# Shaping a nanobody against Yarrowia YALI0F30899p

The surface this nanobody covers on the Yarrowia protein YALI0F30899p consists of two helical stretches, the loop after the second, and the N-terminal tail. It mixes aromatic and aliphatic side chains with glutamates, serines and asparagines.

Target sequence: MTHHKNNNKDNHDDELYIEVYQKYLEKAQRLIDEHKVLVVALSWSDACEEIKTCLQTIKGELEPFYLELDKEEAMDRVELQKAFVEITSSNAIPSVFVKGKHIGSGEEVMELFHDKKLSEVLAKAGVELPK

Starting nanobody (VHH): EVQLVESGGGLVQPGGSLRLSCAASGFTISYFTMSWVRQAPGKGLEWIGRIFVNGDTDYNPSLESLVTISRDNSKNTLYLQMNSLRAEDTATYYCARNKLGQLAPGISAIGYWGQGTTVTVSS

Here is the predicted structure of the unmutated complex.
């Protein structure tokens, strides 16, 4: 009983579910690509409020798009969260993307901010910052 | 139909290197975390490592210095590079697709298994 090929029929990843997931992965990627700054967030989270405050201190036209997962319809919320876990290899929220690149979790971004390196990282990602 | 077909196995001498390939069909490999697993004769499954959708890799600490996982998304193919092979690395090697949204390492995260390819390390 060492060959495991039979286990493929007992897993929960059927073809229909995978098709749905692939659509949500593509949707997540479109959201990442379509926004100069995307923040995957929860509207009730203190960590997400901290990021909002932090990004507001950055001079420039960031205009972050806050994707508040708790405000999405139930299926969208669940499937988008799975997609972002796969894209970032993390379940951390908030999660910050700049010009298509994952900058980090809220904690990592706050560390960059406190170390006075966040503006440099934004500039390297391609965000034009005023002097 | 989903398929994972490993190739590149065979006989290799101790100290040698080998690269295994896993051709995926029926799904797009870049959408999933993918794993390699092996099973030595008469032994249980041993998780080798994974490559995440974002390209990050994560390895079994006992094998980390000996293996490298990579992929070529344009060929829908996953790779396992193995170096400094020893007799105890003799095993059937499996490519695998992970369950969605699973961050936990190991074989419990695997959702779909390949056919396997056999590597024999012997003089």
């Amino acid at each position: 009983m060492t060959h495991h090929k039979n286990n493929n029929k007992d897993n929960h990843d059927d073809e229909l579910y995978i098709e749905v997931y692939q659509k949500y992965l593509e949707k997540a990627q479109r959201l990442i690509d379509e926004h100069k700054v995307l923040v995957v967030a929860l509207s009730w989270s203190d960590a997400c409020e901290e990021i909002k405050t932090c990004l507001q201190t950055i001079k420039g036209e960031l205009e972050p798009f806050y994707l508040e997962l708790d405000k999405e319809e139930a299926m969208d919320r669940v499937e988008l969260q799975k997609a972002f876990v796969e894209i970032t290899s993390s379940n951390a929220i908030p999660s910050v993307f700049v010009k298509g690149k994952h900058i980090g979790s809220g904690e990592e971004v706050m560390e960059l901010f406190h170390d006075k390196k966040l503006s440099e990282v934004l500039a390297k990602a391609g965000v034009e910052l005023p002097k | 139909e989903v398929q994972l077909v490993e190739s590149g196995g065979g006989l290799v001498q101790p100290g040698g290197s080998l690269r295994l390939s896993c051709a995926a069909s029926g799904f797009t490999i870049s959408y999933f975390t993918m794993s390699w697993v092996r099973q030595a004769p008469g032994k249980g499954l041993e998780w080798i490592g994974r490559i995440f959708v974002n390209g990050d890799t994560d390895y079994n600490p006992s094998l980390e210095s000996l293996v490298t996982i990579s992929r070529d998304n344009s060929k829908n193919t996953l790779y396992l590079q193995m170096n400094s092979l020893r007799a105890e690395d003799t095993a059937t090697y499996y490519c695998a697709r992970n369950k969605l949204g699973q961050l936990a390492p190991g074989i419990s995260a695997i959702g779909y298994w390949g056919q396997g390819t056999t590597v024999t390390v012997s003089s």

All structures and binding effects here are computational predictions, with no experimental measurements behind them. Numbering is sequential along each chain and follows no antibody scheme. Each candidate makes swaps in the binder and is compared with the working design, the best so far.

## Leu103→Gln

Leu103, in CDR3, rests against target Val85, Ser89, Ser90 and Asn91. On this prediction, glutamine would make binding far weaker. No reliable pose emerges, but a polar amide probably substitutes poorly for leucine's hydrocarbon surface.

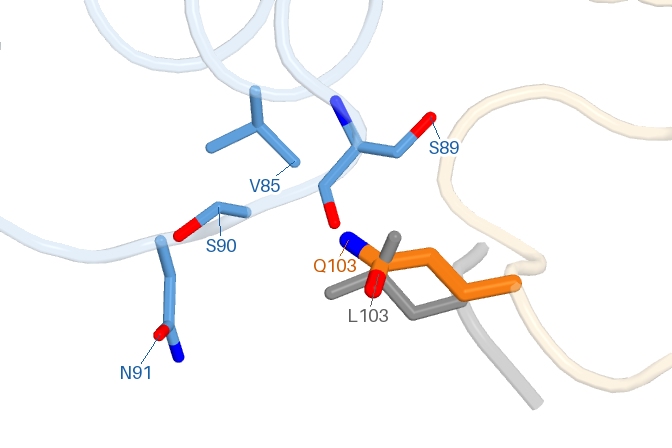
Leu103→Gln, with the old side chain gray, the new one orange, and target Val85, Ser89, Ser90 and Asn91 blue. Dashes in these pictures mark polar contacts in a single prediction; the text follows the consensus of the predictions, so the two can differ.

## Phe52→Ala + Leu100→Tyr

Phe52 in CDR2 touches target Ser89, while Leu100 in CDR3 meets target Tyr17 and Tyr21. The pair yields a binder expected to grip less firmly than the working design. Its placement is uncertain, and the two effects cannot be separated.

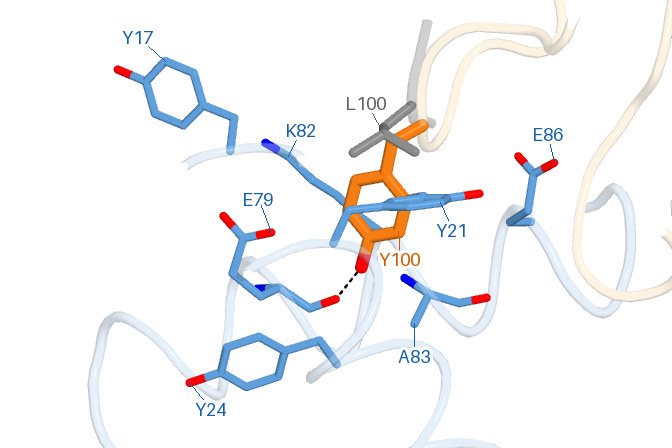
Leu100→Tyr among target Tyr17, Tyr21, Lys82 and Glu86.

## Val53→Leu + Asp56→His

In CDR2, Val53 contacts target Glu86 and Ile87, and Asp56 hydrogen-bonds to target Ser89. Once both swaps are introduced, the nanobody becomes a tighter predicted binder, so both enter the working design.

Leu53 touches target Leu25 and Glu86, His56 only grazes target Ser89, and binder Asn54 loses its contacts with target Ile87. Leucine's longer reach across the helices may outweigh the lost hydrogen bonds, although neither swap is tested alone.

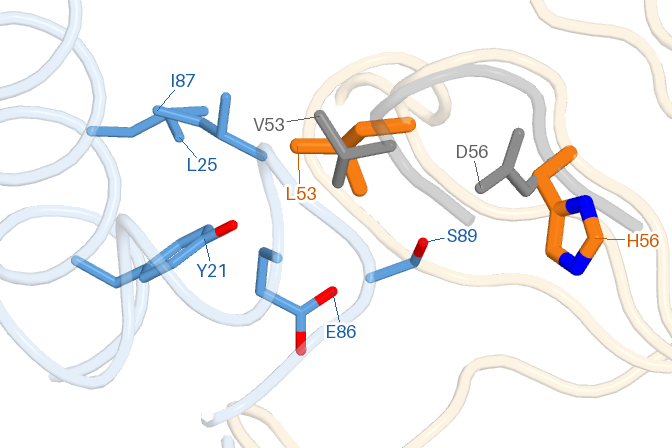
Val53→Leu + Asp56→His beside target Leu25, Glu86, Ile87 and Ser89.

## Phe32→Ala

Phe32, in CDR1, lies against target Ile18 and Tyr21. Set against the working design, the alanine candidate is computed to be far worse. It has no dependable pose, plausibly because a methyl group cannot cover this hydrophobic patch.

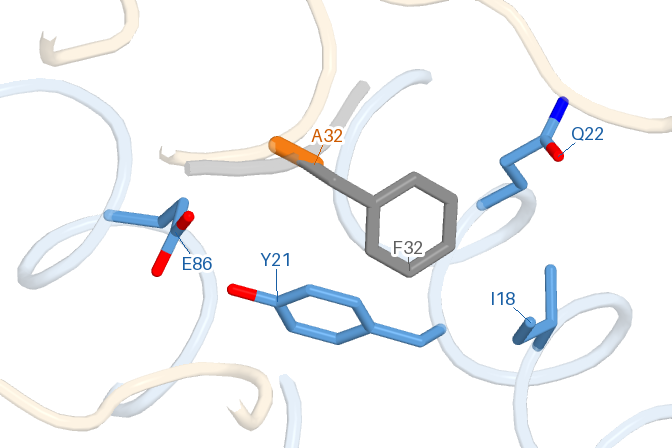
Phe32→Ala with target Ile18, Tyr21 and Gln22.

## Leu53→Asp

Binder Leu53 spans target Leu25 and Glu86. Aspartate likely makes the nanobody a much looser binder, according to the model. The pose is unresolved, but a negative charge should be unwelcome between a leucine and a glutamate.

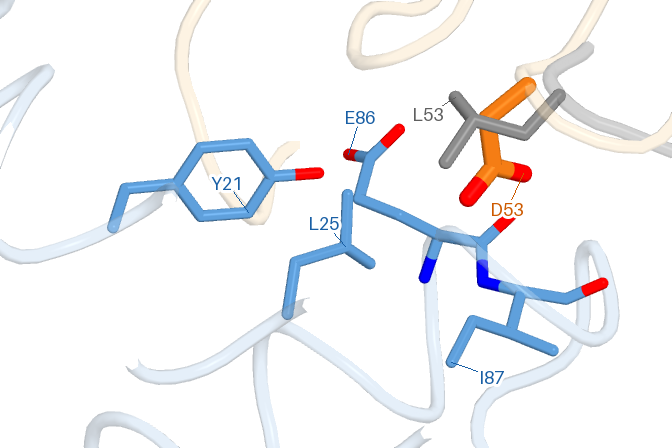
Leu53→Asp laid onto the earlier design's pose, near target Leu25 and Glu86.

## Phe52→His + Leu53→Asn

Phe52 contacts target Ser89, and Leu53 contacts target Leu25 and Glu86. On this prediction, the two swaps would greatly weaken binding. No trustworthy complex results. Lost hydrophobic contact at position 53 would echo the aspartate candidate, though histidine may contribute.

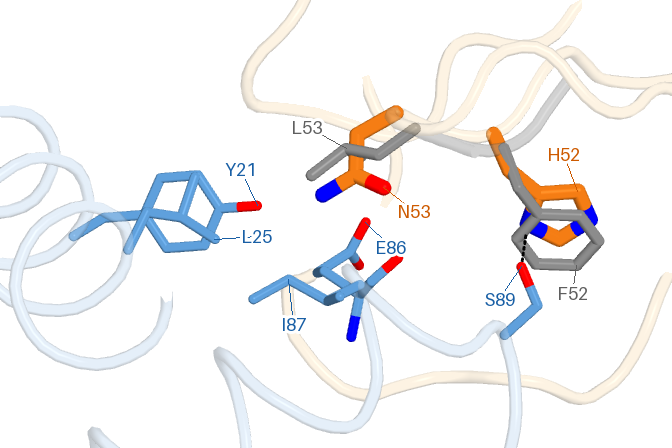
Phe52→His + Leu53→Asn near target Leu25, Glu86 and Ser89.

## Asn54→Tyr + Leu100→Ile

Asn54 in CDR2 hydrogen-bonds to target Ser89, and Leu100 leans on target Tyr17 and Tyr21. These swaps yield a binder predicted to grip about as firmly, and neither is kept.

Tyr54 instead bonds to target Gln29 and touches target Ile87, while Ile100 retains both tyrosine contacts. The new interactions may simply balance the old.

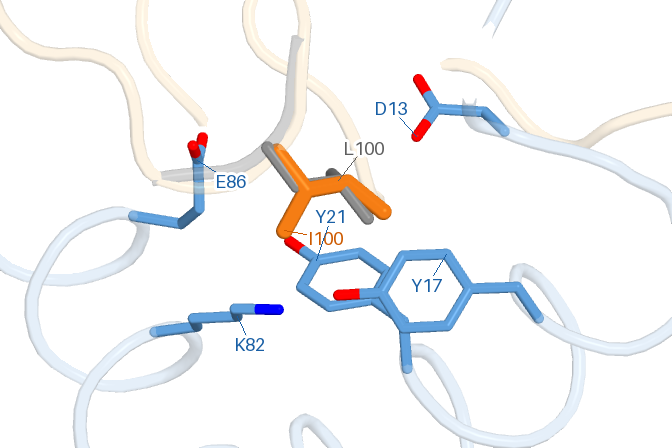
Leu100→Ile with target Tyr17, Tyr21, Lys82 and Glu86.

## Lys99→Pro

Lys99, in CDR3, only brushes target Glu86. With proline introduced, the nanobody becomes a far weaker binder in the prediction. There is no reliable pose, and so slight a contact cannot explain the loss. Proline may impose an unsuitable backbone shape here.

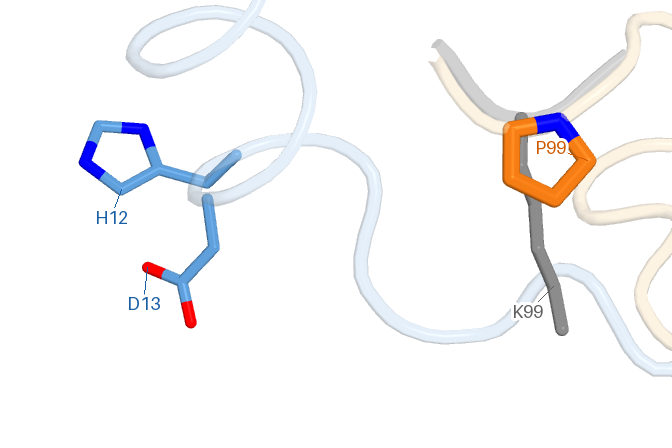
Lys99→Pro with target His12 and Asp13.

## Leu53→Trp

Leu53 sits against target Leu25 and Glu86. The computed comparison puts tryptophan far below the working design. The candidate finds no convincing placement, suggesting that the double ring, although hydrophobic, is too bulky for this site.

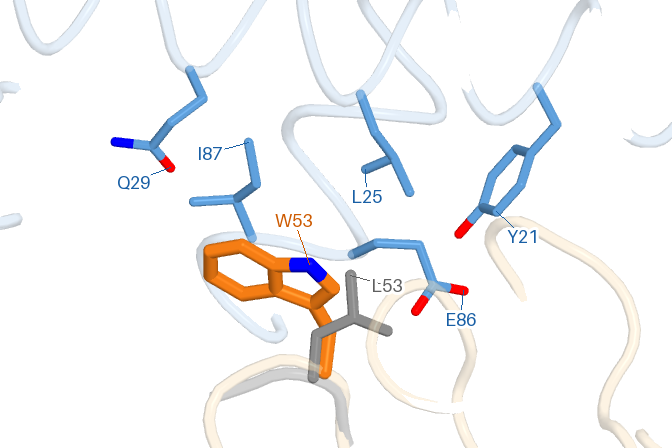
Leu53→Trp among target Leu25, Gln29, Glu86 and Ile87.

## Phe52→Arg

The Phe52 ring rests on target Ser89. Arginine likely leaves predicted binding neither tighter nor looser, and is not retained.

Arg52 keeps that contact and adds a hydrogen bond to the serine. Binder Leu53 and Leu100 gain contacts, but binder Thr33 loses a hydrogen bond to target Glu86, and binder Leu103 leaves target Asn91. Gains and losses apparently cancel.

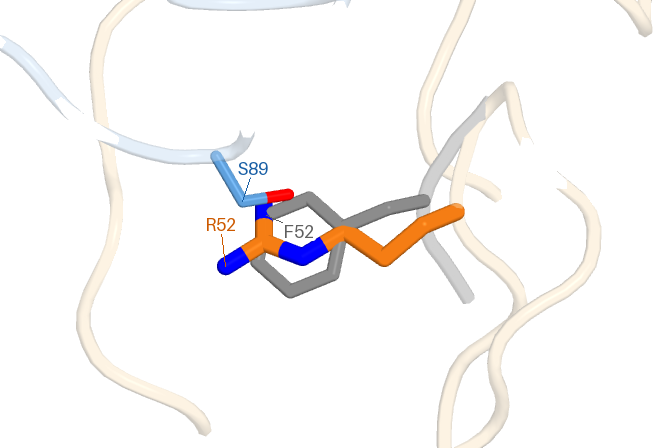
Phe52→Arg beside target Ser89.

## Phe52→Pro

The starting point is again Phe52 against target Ser89. On this prediction, proline would strengthen binding, and it joins the working design.

Pro52 scarcely reaches the serine. Binder Leu53 gains target Ile87 and binder Leu100 gains target Glu86, which loses a hydrogen bond from binder Thr33. Arginine produces those shifts too, so they do not explain the improvement. Proline may stabilize a useful CDR2 shape.

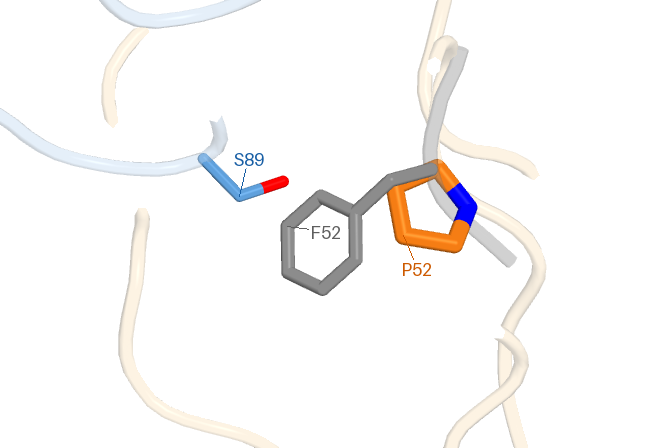
Phe52→Pro beside target Ser89.

## Leu100→Pro

Leu100 now touches target Tyr21 and Glu86. Proline yields a binder expected to grip more firmly, and the swap is carried forward.

Pro100 nestles among target Tyr17, Ile18, Tyr21 and Lys82. Binder Thr33 and Asn54 regain hydrogen bonds to target Glu86 and Ser89 respectively, and binder Arg97 meets target Ile18. The compact ring probably fits between the helices while steadying CDR3.

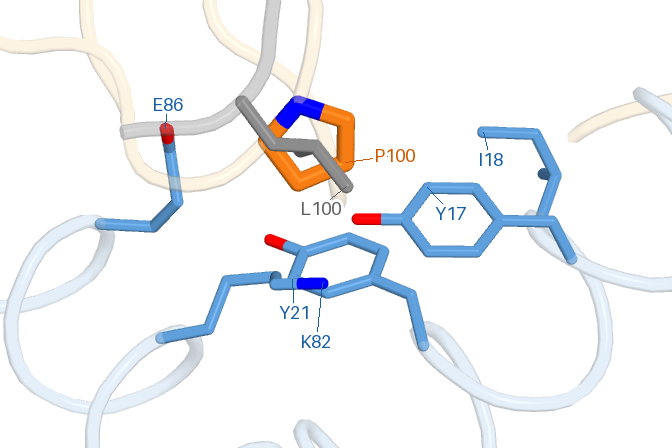
Leu100→Pro among target Tyr17, Ile18, Tyr21 and Lys82.

## Lys99→Tyr

Lys99 makes only glancing contact with target Glu86. Once tyrosine is introduced, modelled binding is about the same, so lysine stays. Tyr99 is equally peripheral, which suggests that proline's penalty here comes from the backbone.

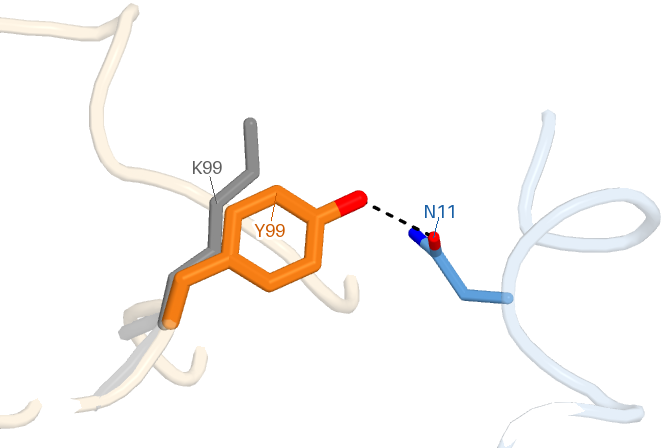
Lys99→Tyr with target Asn11.

## Phe32→Ser + Pro100→Asn

Phe32 covers target Ile18, Tyr21 and Gln22, while Pro100 meets target Tyr17, Ile18, Tyr21 and Lys82. Against the working design, this pair is computed to be much worse. The pose is uncertain. Both swaps put polar groups at one hydrophobic patch, and either could be responsible.

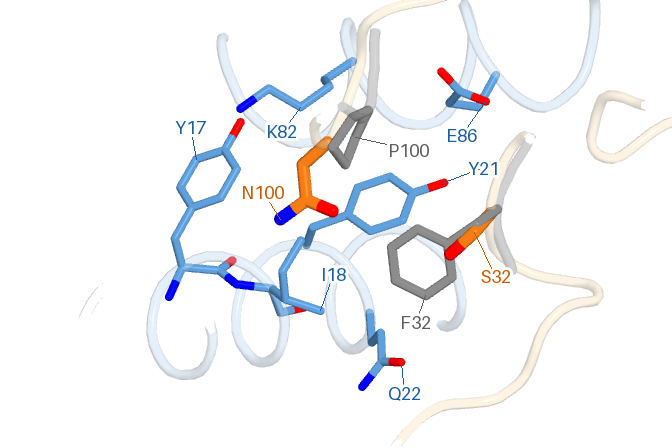
Phe32→Ser + Pro100→Asn laid onto the earlier design's pose, near target Tyr17, Ile18 and Tyr21.

## Phe32→Leu

Phe32 contacts target Ile18, Tyr21 and Gln22. Leucine likely makes a looser binder, by this calculation.

Leu32 keeps the first two contacts but misses the glutamine. Binder Tyr31 loses its backbone hydrogen bond to target Tyr21, and binder Pro100 leaves target Lys82. Despite new contacts elsewhere, the aromatic ring seems to seat the loops better.

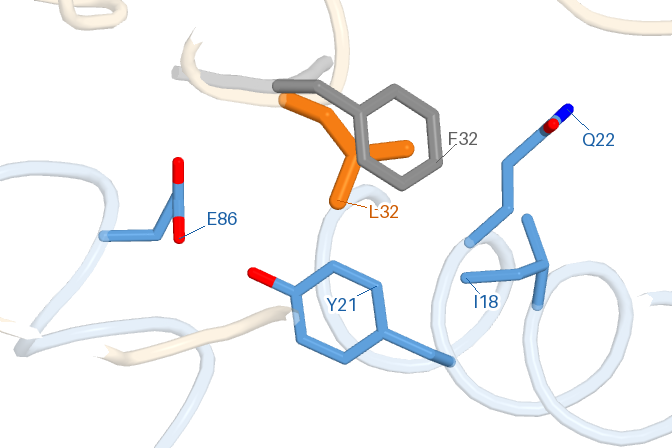
Phe32→Leu with target Ile18, Tyr21 and Gln22.

## Gly101→Asn

Gly101, in CDR3, hydrogen-bonds through its backbone to target Glu86. On this prediction, asparagine would weaken binding.

Asn101 keeps that bond, adds one to target Tyr17 and touches target Lys82. However, binder Arg97, Pro100 and Leu103 lose target Ile18, Lys82 and Ser90 respectively. The added side chain appears to displace its neighbours.

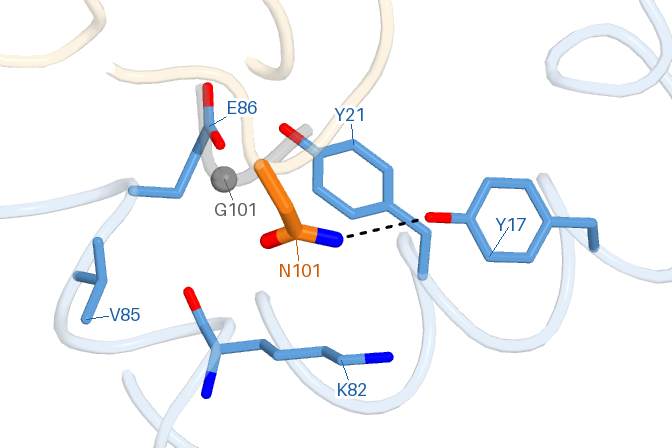
Gly101→Asn among target Tyr17, Lys82 and Glu86.

## Phe32→Leu + Tyr112→His

Phe32 lies on target Ile18, Tyr21 and Gln22, and Tyr112 in CDR3 touches target Asn8. Together the swaps yield a binder predicted to grip far less firmly.

His112 still touches that asparagine. The losses seen with Leu32 alone recur, and binder Asn54 also loses its bond to target Ser89. Since leucine alone costs less, histidine probably adds a penalty in this combination.

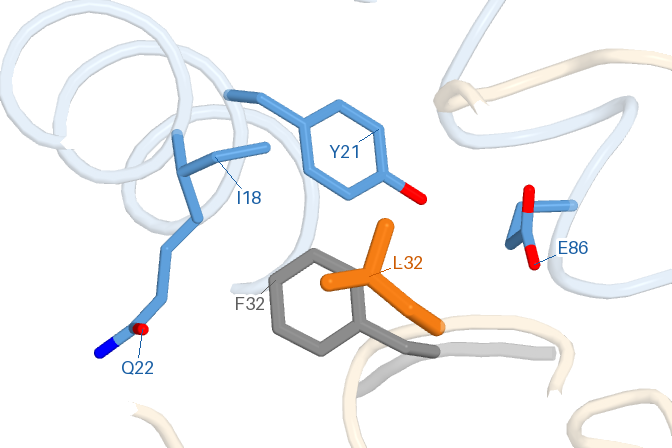
Phe32→Leu in the paired candidate, with target Ile18, Tyr21 and Gln22.

## Pro100→Phe

Pro100 sits among target Tyr17, Ile18, Tyr21 and Lys82. With phenylalanine in place, the nanobody becomes a much weaker predicted binder.

Phe100 trades target Tyr17 and Ile18 for target Leu25, Ala83 and Glu86, while binder Asn54 and Arg97 lose contacts. The larger ring presumably cannot occupy proline's niche and disturbs the surrounding fit.

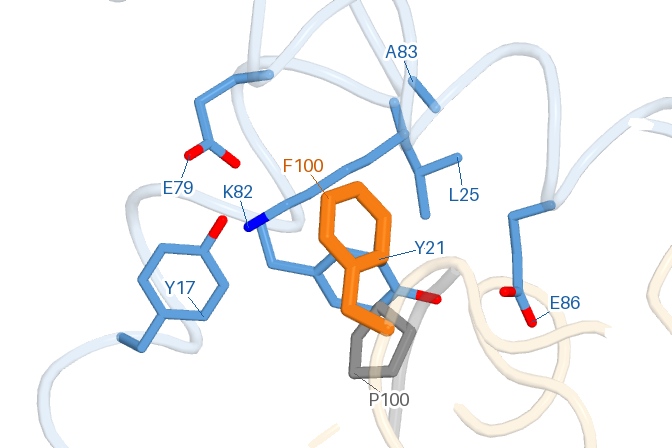
Pro100→Phe among target Tyr21, Leu25, Lys82, Ala83 and Glu86.

## What this target wants

The best design carries Phe52→Pro + Val53→Leu + Asp56→His + Leu100→Pro. It is predicted to bind far better than the start, with a confidently modelled interface.

Final sequence: EVQLVESGGGLVQPGGSLRLSCAASGFTISYFTMSWVRQAPGKGLEWIGRIPLNGHTDYNPSLESLVTISRDNSKNTLYLQMNSLRAEDTATYYCARNKPGQLAPGISAIGYWGQGTTVTVSS

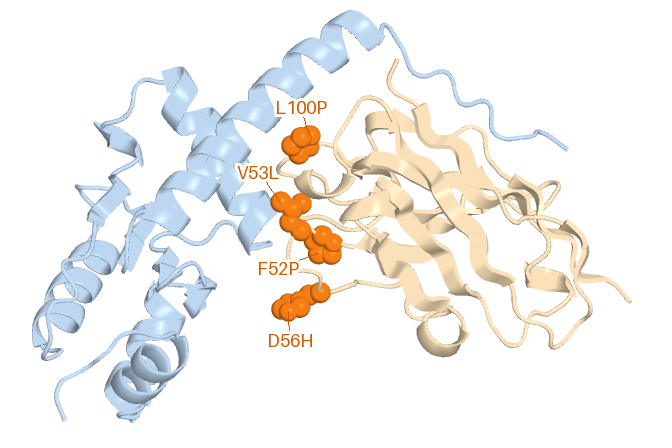
The final complex, with the target pale blue, the binder pale orange, and side chains that differ from the start as orange spheres.

The predictions favor nonpolar side chains of well-matched size. On the binder, that means aromatic Phe32 over target Ile18 and Tyr21, compact Pro100 at the same patch, medium-sized Leu53 by target Leu25, and Leu103 by target Val85. Proline is also favored at binder position 52, despite minimal contact. His56 is carried along without separate evidence of benefit.

Hydrogen bonds surround this core, from binder Tyr31 to target Tyr21 and Glu26, binder Thr33 and Gly101 to target Glu86, and binder Asn54 to target Ser89. Binder Tyr112 and framework residues, including Trp113, hold the target's tail.

The predictions argue against polar replacements at binder positions 53 and 103, large aromatics at 53 and 100, smaller side chains at 32, proline at 99 and asparagine at 101. They favor preserving the fit of the nonpolar core over adding hydrogen bonds around it.